How does a protein grip a β-sheet on which greasy side chains lie right beside acidic ones? Covering the former sheds water, but burying the latter without a partner costs energy. That was the problem posed by this site on a DUF3224 domain-containing protein from a Chloroflexota bacterium. All structures and binding effects here were computed, not measured.

The target sequence was: MTSTTWHASGEVIEREELLDGRCQVVLDGESDGSGDGAAGVVFAVSLVWLLGREGAIPLSEGYVTVADDAGELNASLDTGAVEASEETGAAAVRARFAVDAAEGELAGFSQLSGDAVGGARVTCDIEVGMESWSGELRLEEIE

The first baseline, a 92-residue minibinder, was: KKKKRIFFFVFLNKEKDGDNEVVYIVVKALVREYDDDDGDETVKLMAIRKKVTIDKNGNVDVDVVEVDVEDEEVYPLMQLLFSLSLSSLLSQ

This is the structural model for those sequences.
């Protein structure tokens, strides 16, 4: 099993309350090079969950894109949840995404190319504030 | 040279309006551009939102609610994604 962990941060590009009572956030960010993963990896994340609930709220939709100079991937939500932190007021997000598509050799992972990428996943453990976010993203290749 | 990454998101937002079924089809694109010459980096979120109304007789009306797109390469792709999503909605 090969894996890479990035510590990333960035901005909340959009926060929209949907007509059905859900919210959507769109995140943009970049890794800083602390930990195992290289700096300069970029991330785009879209998350949707229902407002007004207590406790851990399941994500209803999620997408993540990860890219560097050598490659990129797209992944969609497998499972995940959001819980508001009363200490910080940020939304704590823990989620797992199944990789749907990949091009090139993202982070040196040459085995992710092509349409048969269902054996890889991205997990995240991030905090999303009103204007910024930060946390960990991890790419795991399942052999 | 410029390097451009485009990420697309499509979702549906449903509501009821009396006897009519109303579905908003929303296509968003997150566009990240890096200009190698200047070292500049920009990130923009673009959106197309259309309201689809299906009356009790099955008649379909499509209204454009929002077009917030500033990129001539991205716009046609967003329109294609809308068309595919609308076709899928109507074929169920």
């Amino acid at each position: 099993m090969t894996s890479t962990t990035w510590h990333a941060s960035g901005e909340v590009i959009e926060r929209e309350e949907l007509l059905d009572g859900r919210c959507q956030v769109v995140l943009d960010g970049e890794s800083d090079g602390s930990g195992d993963g290289a700096a300069g990896v970029v991330f785009a994340v879209s998350l949707v969950w229902l407002l007004g609930r207590e406790g851990a709220i399941p994500l209803s939709e999620g997408y993540v894109t990860v890219a560097d100079d050598a490659g990129e991937l797209n992944a969609s939500l497998d499972t995940g949840a959001v819980e508001a932190s009363e200490e910080t007021g940020a939304a704590a997000v823990r989620a797992r995404f199944a990789v749907d598509a990949a091009e090139g050799e993202l982070a040196g992972f040459s085995q992710l190319s092509g349409d048969a990428v269902g054996g890889a996943r991205v997990t995240c453990d991030i905090e999303v504030g009103m204007e910024s976010w930060s946390g960990e993203l991890r790419l795991e290749e399942i052999e | 040279k410029k390097k451009k990454r485009i990420f697309f998101f499509v979702f549906l937002n449903k509501e009821k309006d009396g006897d009519n079924e109303v579905v908003y089809i929303v296509v968003k694109a997150l566009v990240r551009e890096y200009d190698d010459d200047d070292g500049d980096e920009t990130v923009k979120l673009m959106a197309i939102r259309k309201k689809v109304t299906i009356d009790k007789n099955g008649n379909v009306d499509v209204d454009v609610v929002e077009v917030d797109v500033e990129d001539e390469e991205v716009y046609p792709l967003m329109q294609l994604l809308f068309s595919l999503s609308l076709s899928s909605l109507l074929s169920q």

## Candidate 1: V43Y and L45N

Together, V43Y and L45N reduced predicted binding. On the binder's third strand, V43 had rested against target I13 and D28, and L45 against I13, E14 and V26. The candidate could not be placed reliably, and neither substitution could be blamed alone.

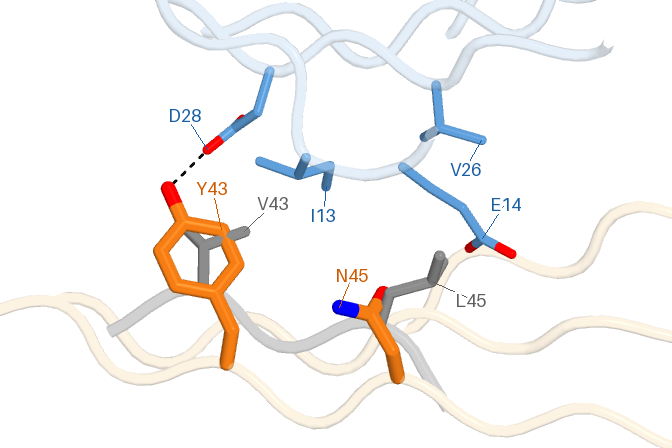
V43Y and L45N, with old side chains gray, new ones orange, and target I13, E14, V26 and D28 blue. Here and below, any dashes link polar atoms that lie close in one sampled model; a bond that most other predictions lack is treated as absent in the text.

## Candidate 2: L45R

L45R was disfavored by the calculation. No dependable pose emerged, but a charged group plausibly suited the nonpolar patch at target I13 and V26 less well than leucine, even with E14 nearby.

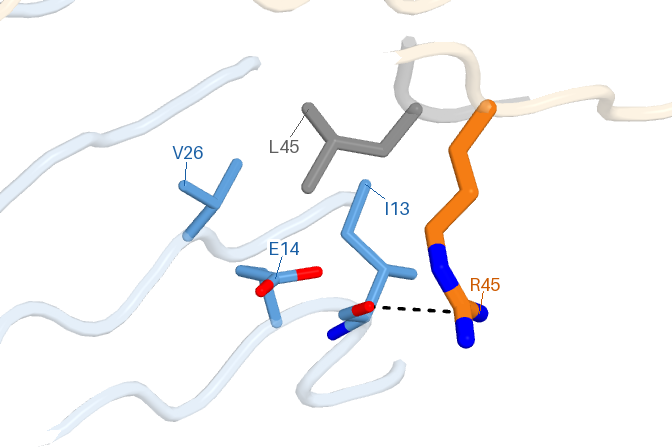
L45R beside target I13, E14 and V26.

## Candidate 3: K56D

K56D left predicted binding essentially unchanged. This binder loop position had no lasting target contact with either charge, and the baseline kept lysine.

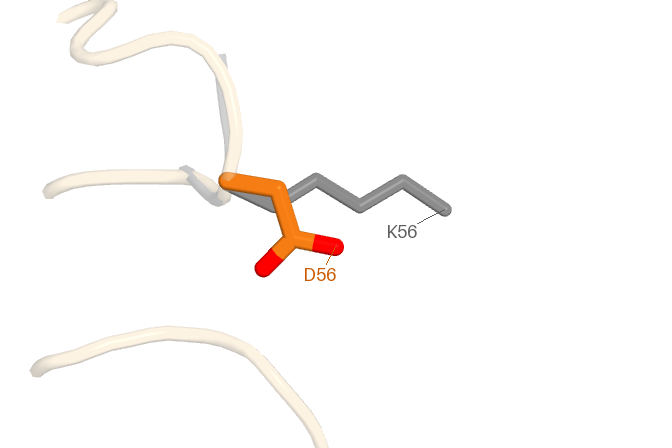
K56D, with the old binder overlaid on the new pose and no target residue close enough to draw.

## Candidate 4: R32H and V43Y

With R32H and V43Y, predicted binding fell. The binder's second-strand R32 had formed salt bridges with target D28 and E30, which a shorter, mostly neutral histidine would struggle to keep. Tyrosine might also have crowded target I13, but an uncertain pose left both explanations open.

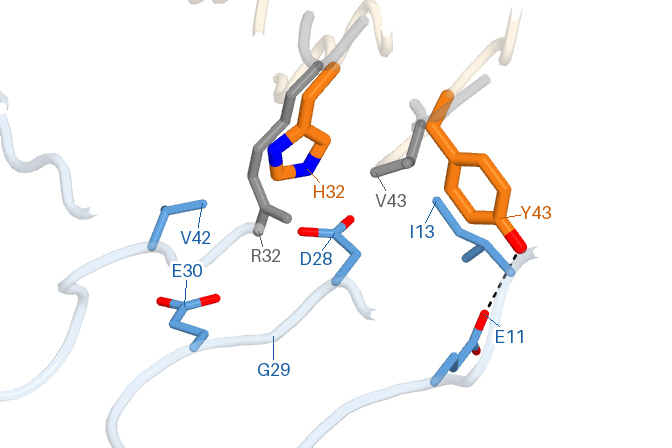
R32H and V43Y near target I13, D28, E30 and V42.

## Candidate 5: F11K

F11K reduced predicted binding. The first-strand ring had lain against target L18 and Q24. Lysine gave no trustworthy placement, perhaps because it lacked that broad nonpolar face.

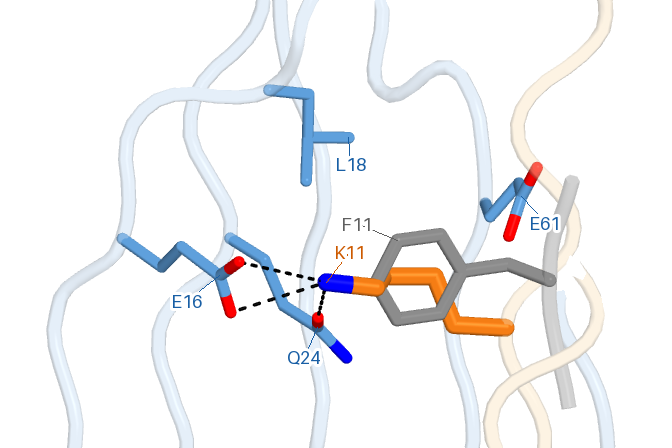
F11K with target E16, L18, Q24 and E61.

## Candidate 6: A47K

A47K improved predicted binding and entered the baseline. Alanine on the third strand had made no stable contact, whereas lysine reached target E14 and formed a salt bridge. An idle position had apparently gained the length and charge to use this acidic patch.

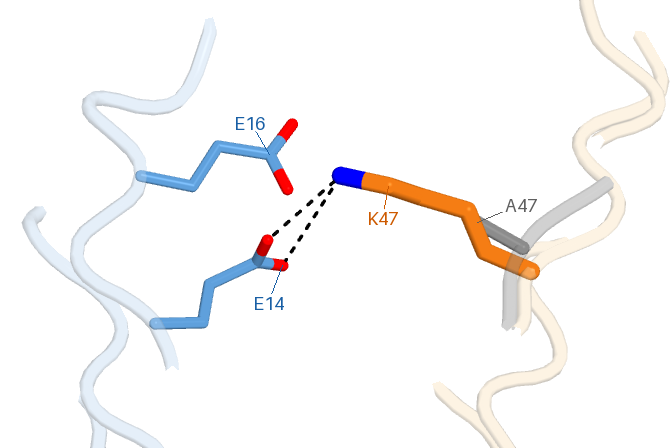
A47K near target E14 and E16.

## Candidate 7: L30A and L45F

The pair L30A and L45F was strongly disfavored by the calculation. Binder L30 had covered target I13, D28 and A44, while L45 met I13 and E14. Alanine may have left a hollow and phenylalanine may have crowded its neighbors, though no reliable structure supported either idea.

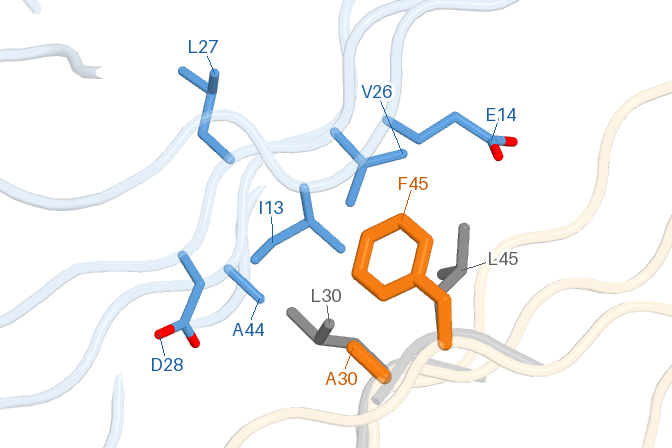
L30A and L45F, overlaid on the earlier design's pose, with target I13, E14, V26, D28 and A44.

## Candidate 8: F7Y and V43T

Combining F7Y with V43T lowered predicted binding. Binder F7 had originally sat against target A44 and T65, and V43 against I13 and D28. Each substitution put a hydroxyl where burial could be costly, but the pose was uncertain and their effects were inseparable.

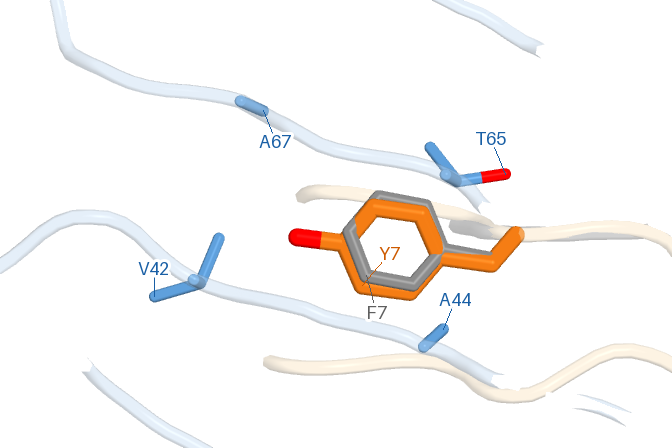
F7Y among target V42, A44, T65 and A67.

## Candidate 9: F11Y

After F11Y, predicted binding was about the same. Tyrosine kept the contact with target Q24, touched L18 and added a hydrogen bond to E16. Set beside the lysine result, this suggested that the ring mattered more than the hydroxyl. The baseline retained phenylalanine.

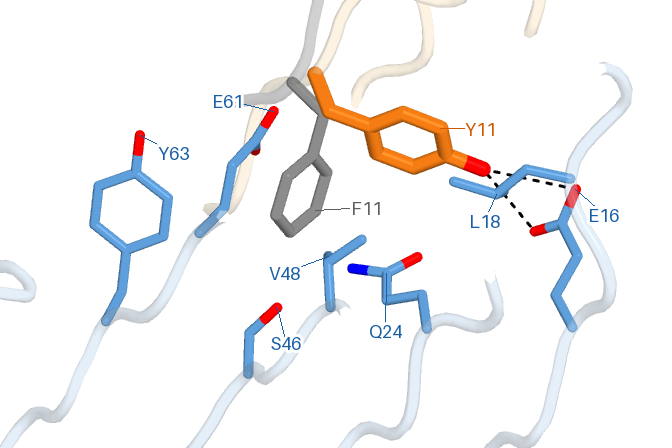
F11Y with nearby target residues, including E16, L18 and Q24.

## Candidate 10: N13Y

N13Y greatly improved predicted binding and was carried forward. The first-strand asparagine had only grazed target L18, L19 and D20; tyrosine settled against the leucines, probably burying more nonpolar surface. Elsewhere, the backbone of binder L12 gained a hydrogen bond to target R22, and binder R5 and F9 picked up target V42 and V45, respectively.

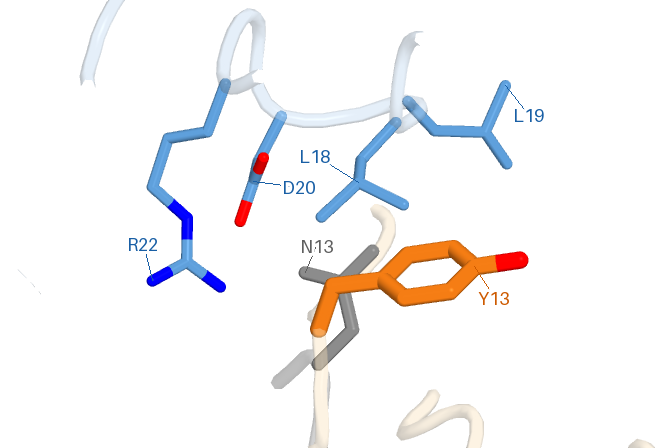
N13Y beside target L18, L19, D20 and R22.

## Candidate 11: R49W

R49W sharply reduced predicted binding. The third-strand arginine had formed a salt bridge with target E16. Tryptophan lay against E16 and L19 instead, while binder R5 lost target V42 and binder F9 lost V26 and V45. Covering the carboxylate was apparently a poor exchange for pairing its charge.

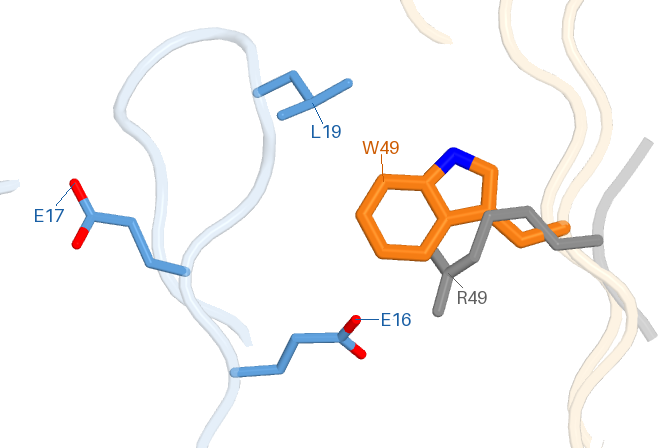
R49W with target E16, E17 and L19.

## Candidate 12: F9D

F9D made little difference to predicted binding and was not kept. The first-strand ring had spanned target V26, A44, V45, S46 and Y63; aspartate hydrogen-bonded to Q24 and S46. Binder F7 gained target V45 and S46, although binder R32 lost its bridge to E30 and binder V43 its contact with I13. Gains and losses seemed to cancel.

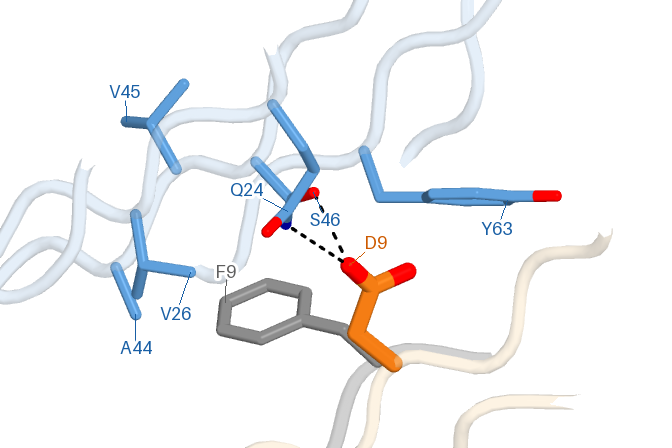
F9D among target Q24, V26, S46 and Y63.

## Candidate 13: K28T

K28T was heavily disfavored by the calculation. From the second strand, lysine had formed salt bridges with target E14 and E16 and a hydrogen bond to Q24. Short, neutral threonine scarcely reached Q24. Binder K47 picked up E16, but that apparently could not replace the lost network.

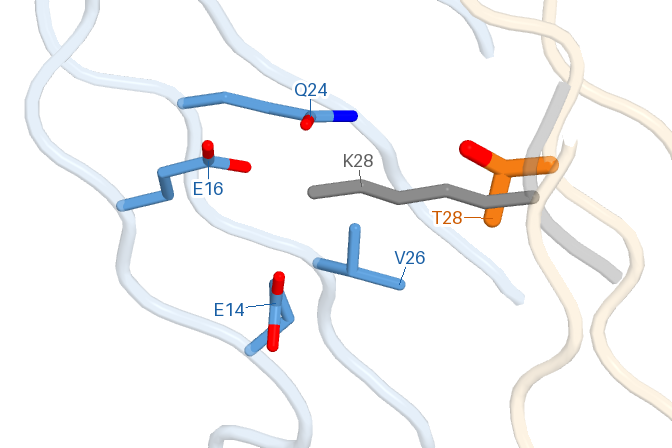
K28T facing target E14, E16, Q24 and V26.

## Candidate 14: F9N

With F9N, predicted binding held roughly steady, so phenylalanine stayed. Like aspartate, asparagine traded broad packing for hydrogen bonds to target Q24 and S46, while binder F7 gained V45 and S46. This spot seemed to accept either chemistry.

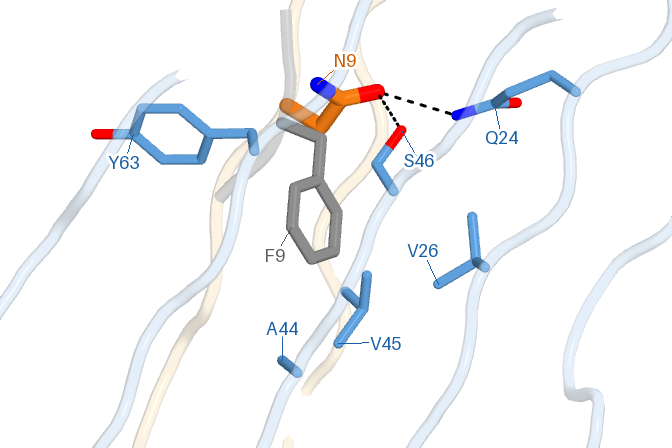
F9N among target Q24, V26, S46 and Y63.

## Candidate 15: K28Y

K28Y caused a large drop in predicted binding. No convincing pose was found, but tyrosine, like threonine, offered no positive charge to target E14 and E16. That shared loss was a likelier explanation than size alone.

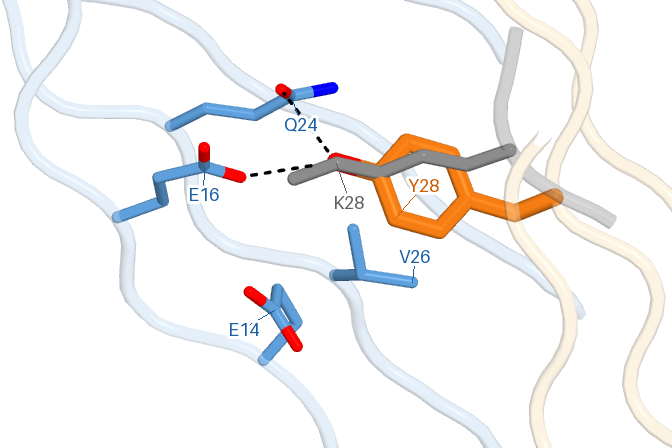
K28Y facing target E14, E16, Q24 and V26.

## Candidate 16: R5S and E41V

R5S with E41V was favored by the calculation, and both joined the baseline. On the first strand, serine gave up arginine's contacts with target V42, D68 and D69. On the third, valine only brushed target E30, where glutamate had placed a like charge, and binder R32 gained packing against E30. Relief of repulsion was a plausible cause, but neither substitution was tested alone.

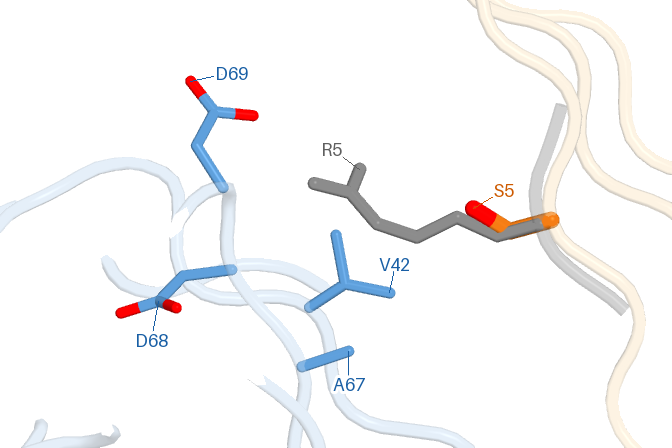
R5S near target V42, A67, D68 and D69.

## Candidate 17: F9T and K28N

F9T plus K28N greatly reduced predicted binding. The candidate had no well-defined placement. Earlier results made the loss of lysine's bridges to target E14 and E16 the stronger suspect, though removing the ring from target V26 and Y63 could have contributed.

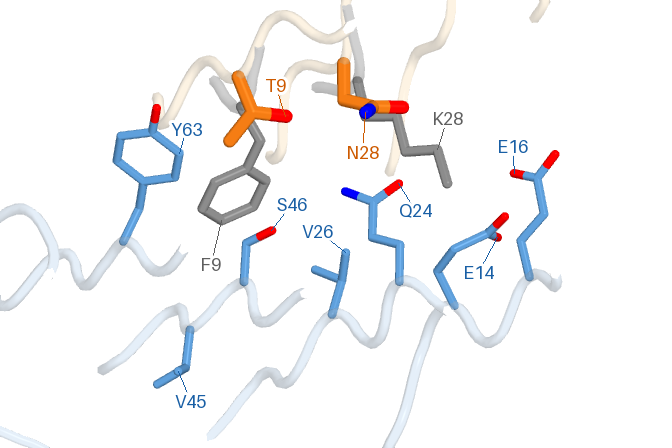
F9T and K28N with target E14, E16, Q24, V26, S46 and Y63.

## What the target asked of a binder

The best design was candidate 16, carrying R5S, N13Y, E41V and A47K, with predicted binding greatly improved over the start.

Its sequence was: KKKKSIFFFVFLYKEKDGDNEVVYIVVKALVREYDDDDGDVTVKLMKIRKKVTIDKNGNVDVDVVEVDVEDEEVYPLMQLLFSLSLSSLLSQ

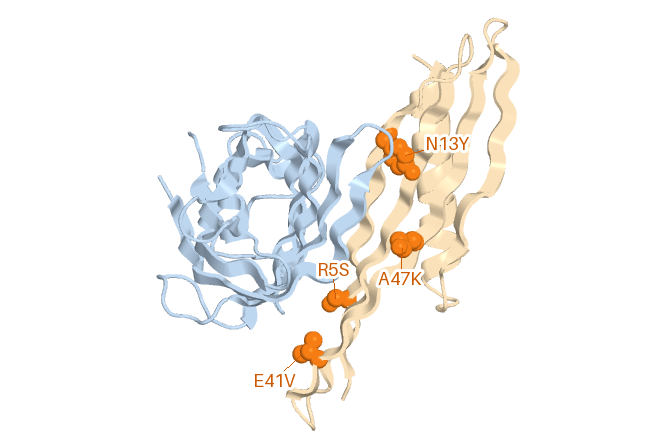
The whole final complex, with the target pale blue, the binder pale orange and side chains that differ from the start as orange spheres.

The predictions favored long, positive side chains opposite the acids: binder K28, K47 and R49 at target E14 and E16, and, less directly tested, binder R32 at D28 and E30. They favored aromatic rings at binder positions 11 and 13, near target L18 and L19. Binder F7 covered the patch around target A44, and aliphatic L30, V43 and L45 surrounded target I13, although most evidence for these came from paired substitutions. Binder position 9 accepted either a ring or a small hydrogen-bonding group.

The calculations argued against removing the charge at binder positions 28 or 49, against putting a positive charge at 11 or 45, and, more tentatively, against leaving an acid at 41 beside target E30.